Student: Which surface of S-adenosylmethionine decarboxylase proenzyme from Chlamydiota does this antibody Fv cover?

The target is: MEIENINKKNKEILSYDFFGKHLLANYIDCSFEALIDFKKLEEVIKKGCIAAKATVLDYKSQIFQPNNGFSMIVLLSESHASIHTYPEHKSCFIDFFTCGTTCQPQNFNDILQNFLKPKVIKQKIFLRENQIEEEHFQRK

The starting binder is: VH: QVQLQQSGPELVRPGVSVKISCKGSGYTFTSYNMHWVKQSHAESLEWIGVIYPGDGETNYNQKFKDKATMTVDISSSTAYLELARLTSEDSAIYYCAREDEFADVMDYWGQGTLVTVSS VL: DIVMTQTPKFLLVSAGDKVTITCKASQSVHFEVTWYQQKPGQSPKLLIYYSFVQFAGVPDRFTGSGYGTDFTFTISTVQAEDLAVYFCQQTESSPYTFGGGTKVEIK

A model of the two together, with the target as the first chain:
Amino acid sequence: MEIENINKKNKEILSYDFFGKHLLANYIDCSFEALIDFKKLEEVIKKGCIAAKATVLDYKSQIFQPNNGFSMIVLLSESHASIHTYPEHKSCFIDFFTCGTTCQPQNFNDILQNFLKPKVIKQKIFLRENQIEEEHFQRK
Amino acid sequence: QVQLQQSGPELVRPGVSVKISCKGSGYTFTSYNMHWVKQSHAESLEWIGVIYPGDGETNYNQKFKDKATMTVDISSSTAYLELARLTSEDSAIYYCAREDEFADVMDYWGQGTLVTVSS
Amino acid sequence: DIVMTQTPKFLLVSAGDKVTITCKASQSVHFEVTWYQQKPGQSPKLLIYYSFVQFAGVPDRFTGSGYGTDFTFTISTVQAEDLAVYFCQQTESSPYTFGGGTKVEIK
């Protein structure tokens, strides 16, 4: 993105500062039936992004044999979302990264949980900021 | 600002047809689907169907498939609902409602068009 | 067709009361339930979609919950301007059927 375009955006919007929220989640012991319902899962992920007040620009998904793992990456105006499933472990990894302050990542999480029905969720939300030191960089 | 402006009240005799209009403004008409909803009385809402203005495709509630015809005129940003062979059971308020681009929900509604079928 | 059974049909409450309205779907609609408010003489207005997500500009006192077949709409502290008929609708499967409505009146 050119410097001139950034300056035009700064005139209109402060919500695109160099700042982001990154939800990382592991869903454990999910519904096997939900994990392999690929068409519905794809729809649920997109609608989860919308529920989080994000704007879906594009997406790509892939099913992997032999275990029917499903991977999906969603390009958002606000950054991205992703899921990678492991039906053989009834588990998945979830990313939801947004720049700015308008998105509501808990809504994404709630939509997905209601469908996938994980028994255990391990998650963190990281704030990604302007300050970068070698220790800070390695925490990524 | 989004507005859906519907045509005025219709008083008609049984057996004729009526055509209701819904003009959309304040948004890109072809980017949003248009729903039609019937309200026979205060506690009775029925979904008639949806029209996709980009290609004119329709999805009707089977109950209304032989009663209602949905069309659009893209050049005037106007959706139409035609009701055929009217009976007293067709007396109702008819709403158009815009579907949000992403969420599959009717986010903005027209003011309603009262259709009265008199014997 | 999916039947949306909405209860109660009528509520007479005082300002400040909590209002609870339920909808039960005849089969699972996952999170695909929407709640509308229709004030006297007006068209319906969208309040809640995807069972719990508030539409833009909707006051915090209006909330929703539920998944599958059982859904709840709540007004935490009802106000005089909340006098309306409230409707649920499912959007999981065409035709997108409505509940029978709940008329809320204020004493």

Tutor: It covers a mostly helical patch, where the target's hydrophobic V44, I50, A51 and I111 lie among its charged K40, E43, K47 and K53. All structures and binding effects here are inferred by computation, not observed. Binder residues are labelled heavy or light, and numbering runs sequentially along each chain.

Student: What happens with light E32→F and light Y50→E?

Tutor: That variant ranks far worse than the start. Light E32, in CDR-L1, forms a salt bridge with target K47, while light Y50, in CDR-L2, lies against target K47, I50 and A51. Both the bridging charge and the tyrosine ring go, and no reliable pose emerges to show new contacts.

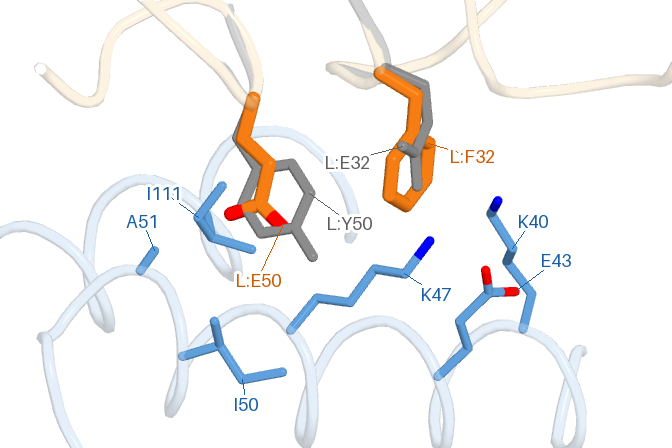
Light E32→F and Y50→E are overlaid on the earlier pose near target E43, K47 and I50, with old side chains gray, new ones orange and target residues blue. Dashes in these pictures mark polar contacts in a single prediction; only those that persist from model to model count as bonds in the text.

Student: And heavy F102→V with light Y50→M?

Tutor: A large predicted loss. Heavy F102, in CDR-H3, originally rests on target I50 and T55. Both replacements are hydrophobic, yet the binder's placement becomes uncertain, so ring shape may matter at one site or both.

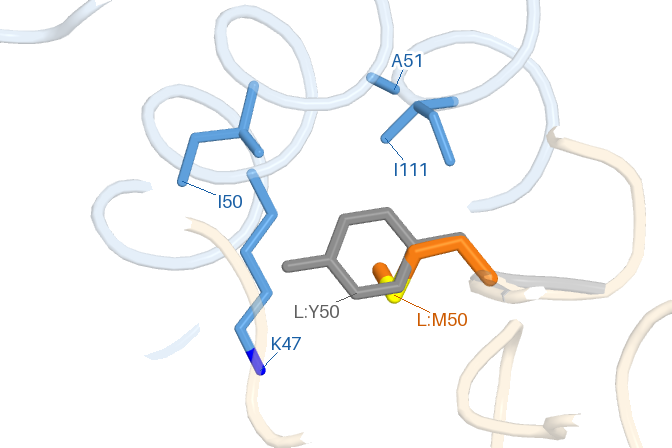
Light Y50→M is overlaid on the earlier pose beside target K47, I50 and A51.

Student: What about light F52→Y with light Q54→R?

Tutor: Together they are predicted to diminish binding sharply. In CDR-L2, light F52 meets target N107 and I111, and light Q54 makes a backbone hydrogen bond to target K53. The added hydroxyl or positive charge might be unwelcome, but there is no dependable structure to check.

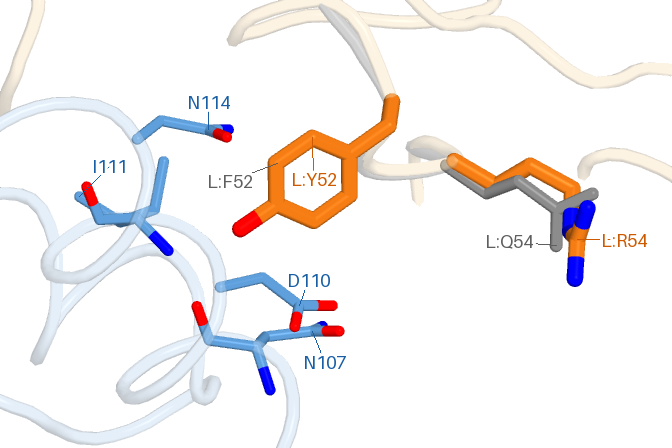
Light F52→Y and Q54→R are superimposed on the earlier pose near target N107 and I111.

Student: How do heavy F102→R and light Y49→P fare?

Tutor: They rank far worse, with no settled pose. Light Y49, in the framework, only grazes target I50 and K53, but proline could distort the adjoining CDR-L2. Arginine also brings charge to a largely nonpolar contact.

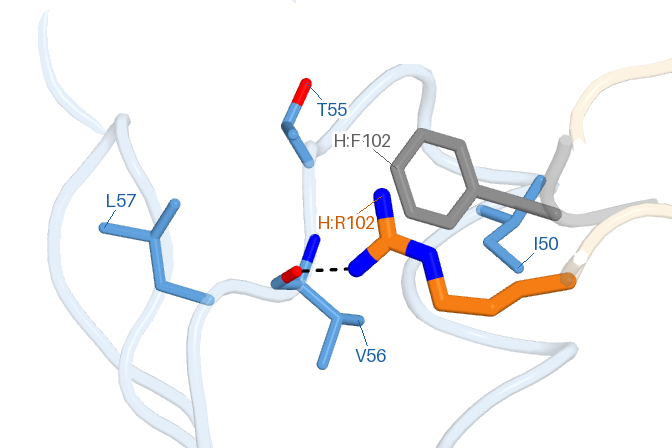
Heavy F102→R appears with target I50, T55 and V56.

Student: And light E32→R alone?

Tutor: It is predicted to be very harmful. The glutamate sits near the like-charged target E43, but also pairs with target K47. Arginine would break that pair and probably repel the lysine, though its actual position is unresolved.

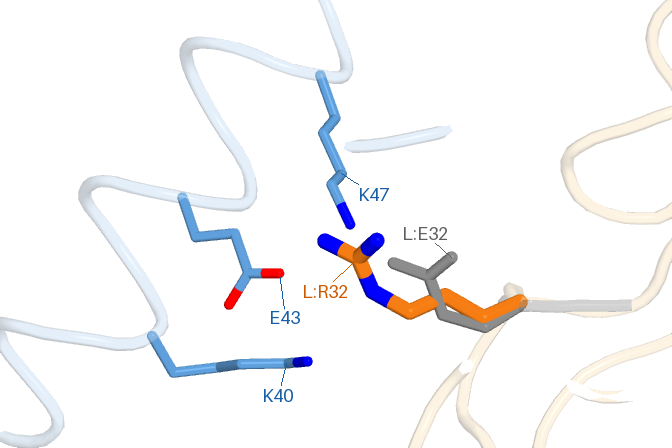
Light E32→R is placed on the earlier pose near target K40, E43 and K47.

Student: What of light Y49→W with light Y50→I?

Tutor: Another large predicted loss, without a trustworthy pose. A marginal contact gains bulk while the ring over target K47, I50 and A51 becomes a branched chain. Either could be responsible.

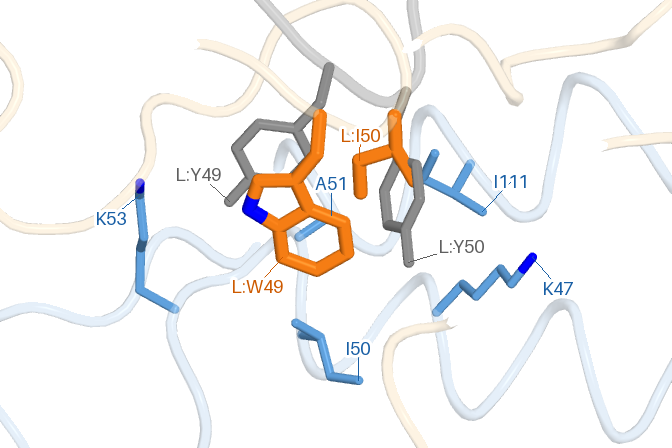
Light Y49→W and Y50→I appear with target K47, I50, A51 and K53.

Student: What does light F31→W do?

Tutor: It ranks far worse. This CDR-L1 phenylalanine nestles against target V44, K47 and I111, spanning two helical stretches. Tryptophan may be too large for that space, although its contacts cannot be assigned.

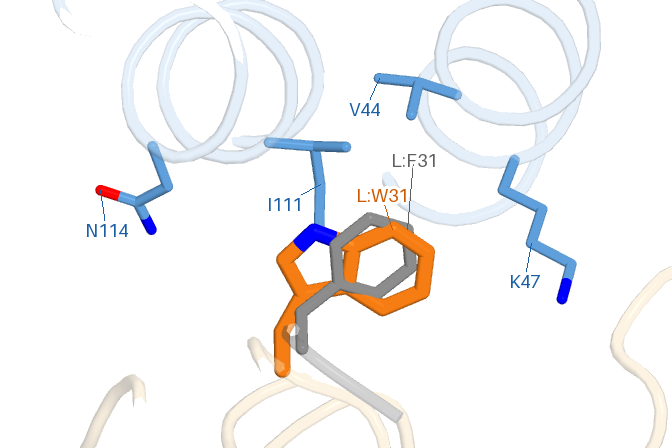
Light F31→W is shown among target V44, K47 and I111.

Student: And light Y50→S?

Tutor: That is predicted to diminish binding greatly, leaving no convincing pose. Serine keeps a hydroxyl but lacks the reach to cover target K47, I50 and A51. As a lone substitution, it suggests that the ring itself matters.

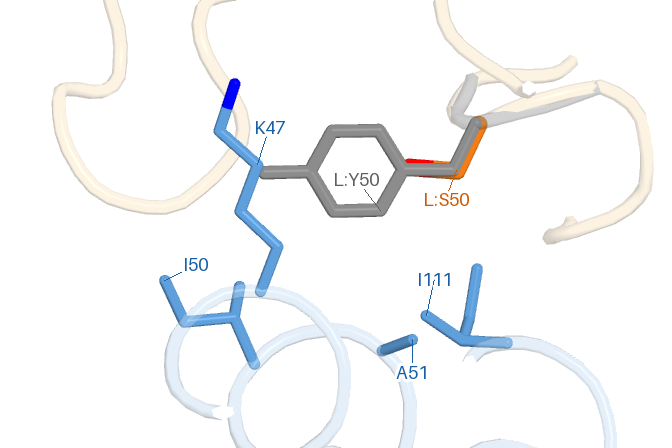
Light Y50→S is overlaid on the earlier pose by target K47, I50 and A51.

Student: How about light F31→V?

Tutor: A large predicted loss, again with uncertain placement. Valine is probably too short to span target V44, K47 and I111. Since tryptophan also does badly, the site seems to select for shape beyond mere hydrophobicity.

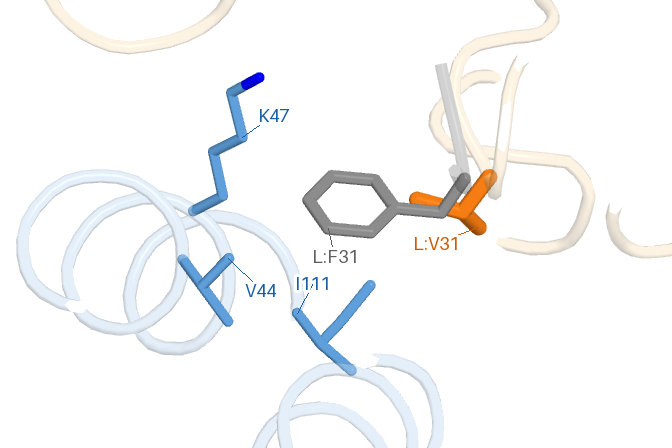
Light F31→V is drawn with target V44, K47 and I111.

Student: What comes of heavy A103→S?

Tutor: It ranks better and becomes the best design so far. In CDR-H3, alanine only brushes target I50, whereas serine sits against it. The extra oxygen may fill a small gap; no hydrogen bond to the target is evident.

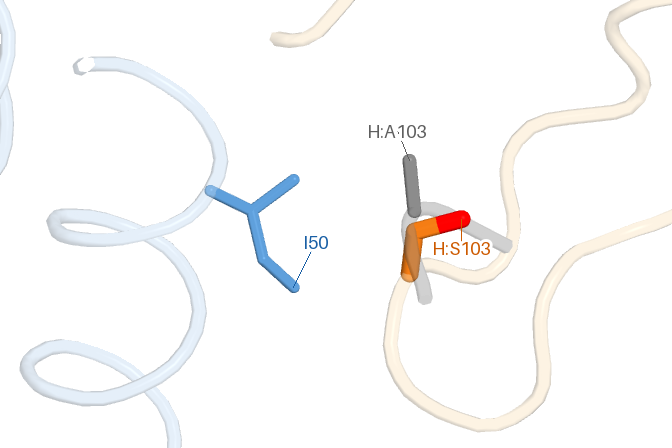
Heavy A103→S is shown beside target I50.

Student: From there, what about heavy S103→I with light E92→T?

Tutor: The pair is predicted to be very harmful, and the binder cannot be reliably placed. Isoleucine may crowd target I50 where serine fits, while threonine removes the CDR-L3 salt bridge to target K40. Their effects cannot be separated.

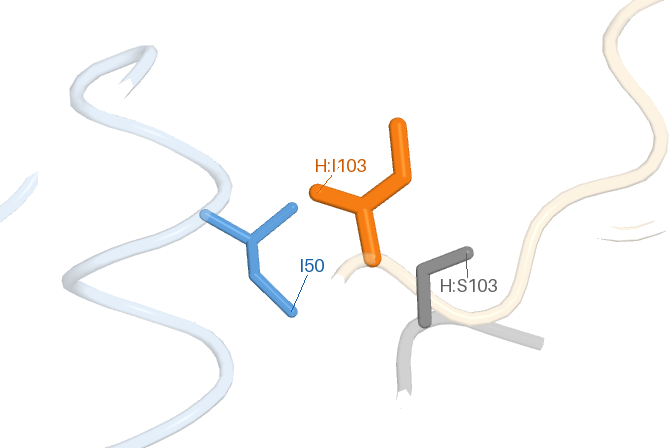
Heavy S103→I is superimposed on the earlier pose beside target I50.

Student: And heavy F102→E with light F31→L?

Tutor: They rank far worse than the best design so far. Heavy F102 now only skims target K47, I50 and V56, while light F31 still lies against target V44, K47 and I111. New contacts are unclear. A poor leucine fit would agree with the other light F31 variants, but glutamate may contribute.

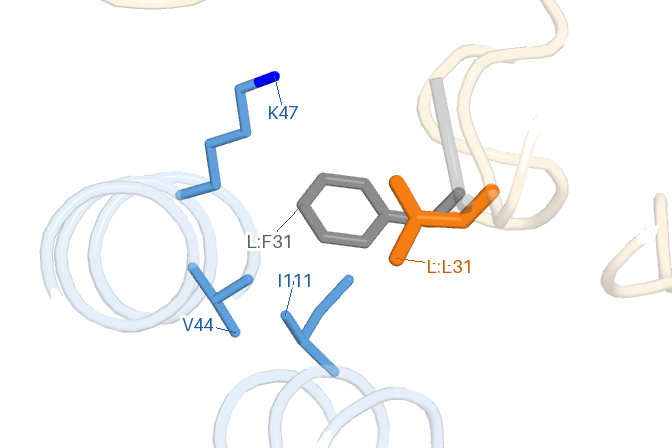
Light F31→L appears among target V44, K47 and I111.

Student: What does light S94→K do?

Tutor: It is predicted to boost binding, and is carried forward with heavy S103. Neither serine nor lysine at this CDR-L3 position touches the target consistently. Elsewhere, heavy D104 gains packing against target K47, but the contacts don't explain how.

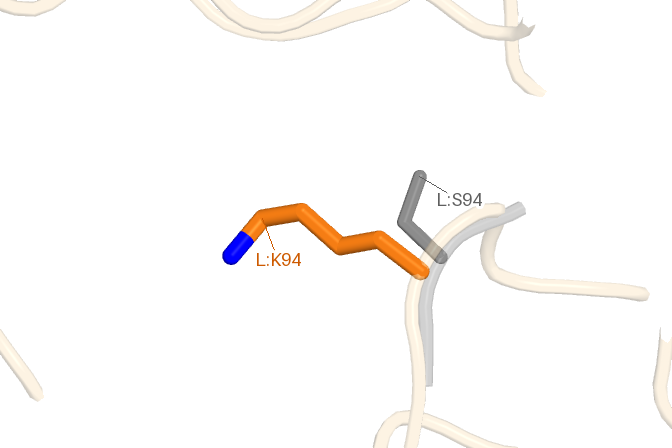
Light S94→K is shown with no target residue near enough to draw.

Student: How do heavy F102→L and light Y49→P compare?

Tutor: They rank worse, so neither stays. Leucine settles against target V56, where phenylalanine only brushes target K46, K47 and I50. But light Y49 by now donates or accepts a hydrogen bond with target K53, and proline makes no lasting contact. That loss may outweigh the new packing.

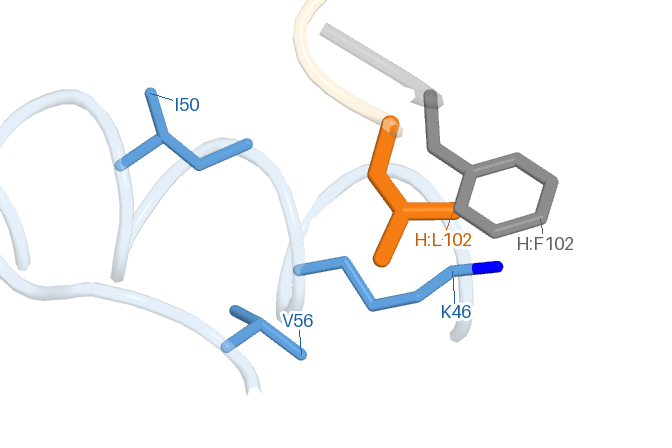
Heavy F102→L is drawn with target K46, I50 and V56.

Student: And heavy D104→W with light V53→Y?

Tutor: A large predicted loss. Heavy D104, in CDR-H3, forms a salt bridge with target K47, and light V53, in CDR-L2, sits against target A51. Tryptophan removes the charge and tyrosine may overfill a close contact, though no credible pose confirms it.

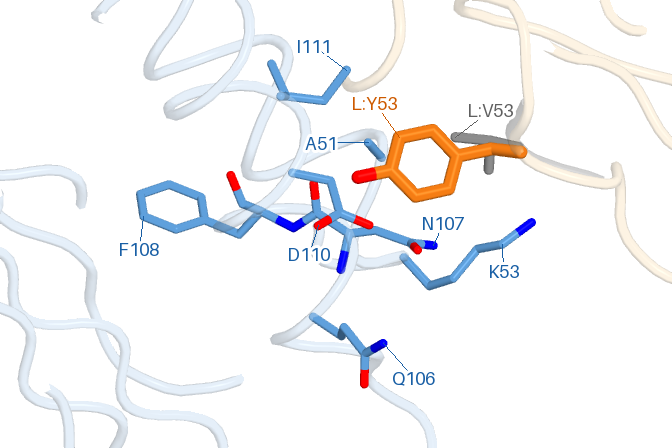
Light V53→Y is placed on the earlier pose near target A51, K53 and N107.

Student: What about heavy F102→Y?

Tutor: It is predicted to be harmless, ranking about the same, and is not kept. Tyrosine turns glancing contacts into packing against target K46, V56 and Y59. More contact need not mean a better rank.

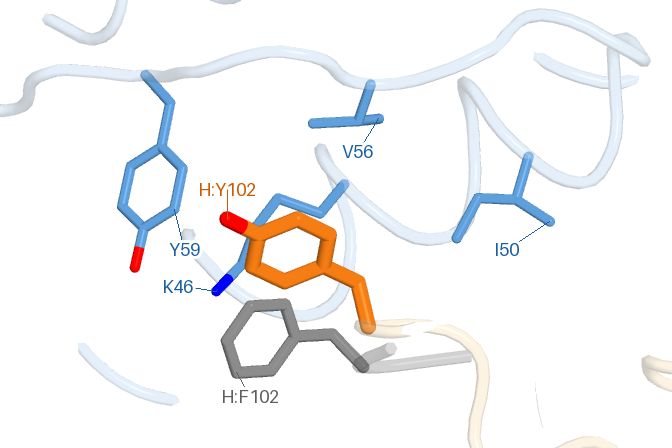
Heavy F102→Y appears with target K46, V56 and Y59.

Student: And heavy D100→E with light H30→Y?

Tutor: A predicted gain, and both are kept. In CDR-L1, tyrosine preserves histidine's contact with target K40 and also reaches target F115. In CDR-H3, the longer glutamate just grazes target T55, where aspartate has no stable contact. Light E92 also ends up near the like-charged target E43. The added aromatic contact is a plausible cause, but neither substitution is tested alone.

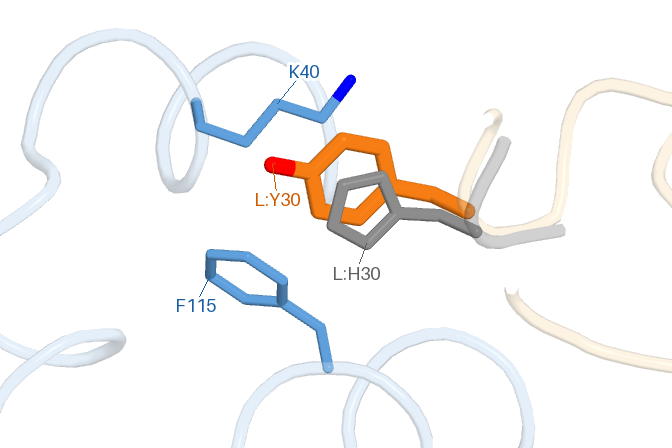
Light H30→Y is shown beside target K40 and F115.

Student: Which design is best overall?

Tutor: The one combining heavy D100→E and A103→S with light H30→Y and S94→K. It ranks far better than the start, and its interface is confidently predicted.

Its sequence is: VH: QVQLQQSGPELVRPGVSVKISCKGSGYTFTSYNMHWVKQSHAESLEWIGVIYPGDGETNYNQKFKDKATMTVDISSSTAYLELARLTSEDSAIYYCAREEEFSDVMDYWGQGTLVTVSS VL: DIVMTQTPKFLLVSAGDKVTITCKASQSVYFEVTWYQQKPGQSPKLLIYYSFVQFAGVPDRFTGSGYGTDFTFTISTVQAEDLAVYFCQQTESKPYTFGGGTKVEIK

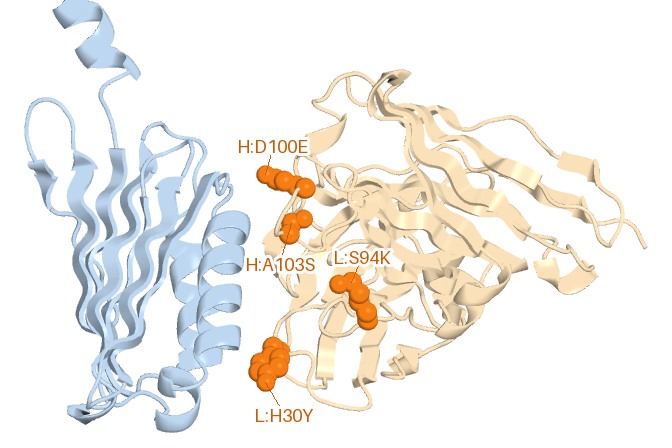
The whole final complex shows the target in pale blue, the binder in pale orange and the substituted side chains as orange spheres.

Student: So what does this target want from a binder?

Tutor: The predictions favor well-fitted rings on its helices: phenylalanine at light 31 against target V44 and I111, and tyrosine at light 50 over target I50 and A51. They also favor acids facing its lysines, most clearly light E32 at target K47. Heavy D104 and light E92 supply further salt bridges, and light F52 and V53 add packing, though these are changed only in pairs.

Around that core, they favor a small serine at heavy 103, lysine at light 94, and light Y30 together with heavy E100. Heavy 102 accepts phenylalanine or tyrosine. They argue against resizing light F31, stripping the ring from light Y50 or reversing the charge of light E32, and, less certainly, against proline at light 49 or bulk at heavy 103 and light 53.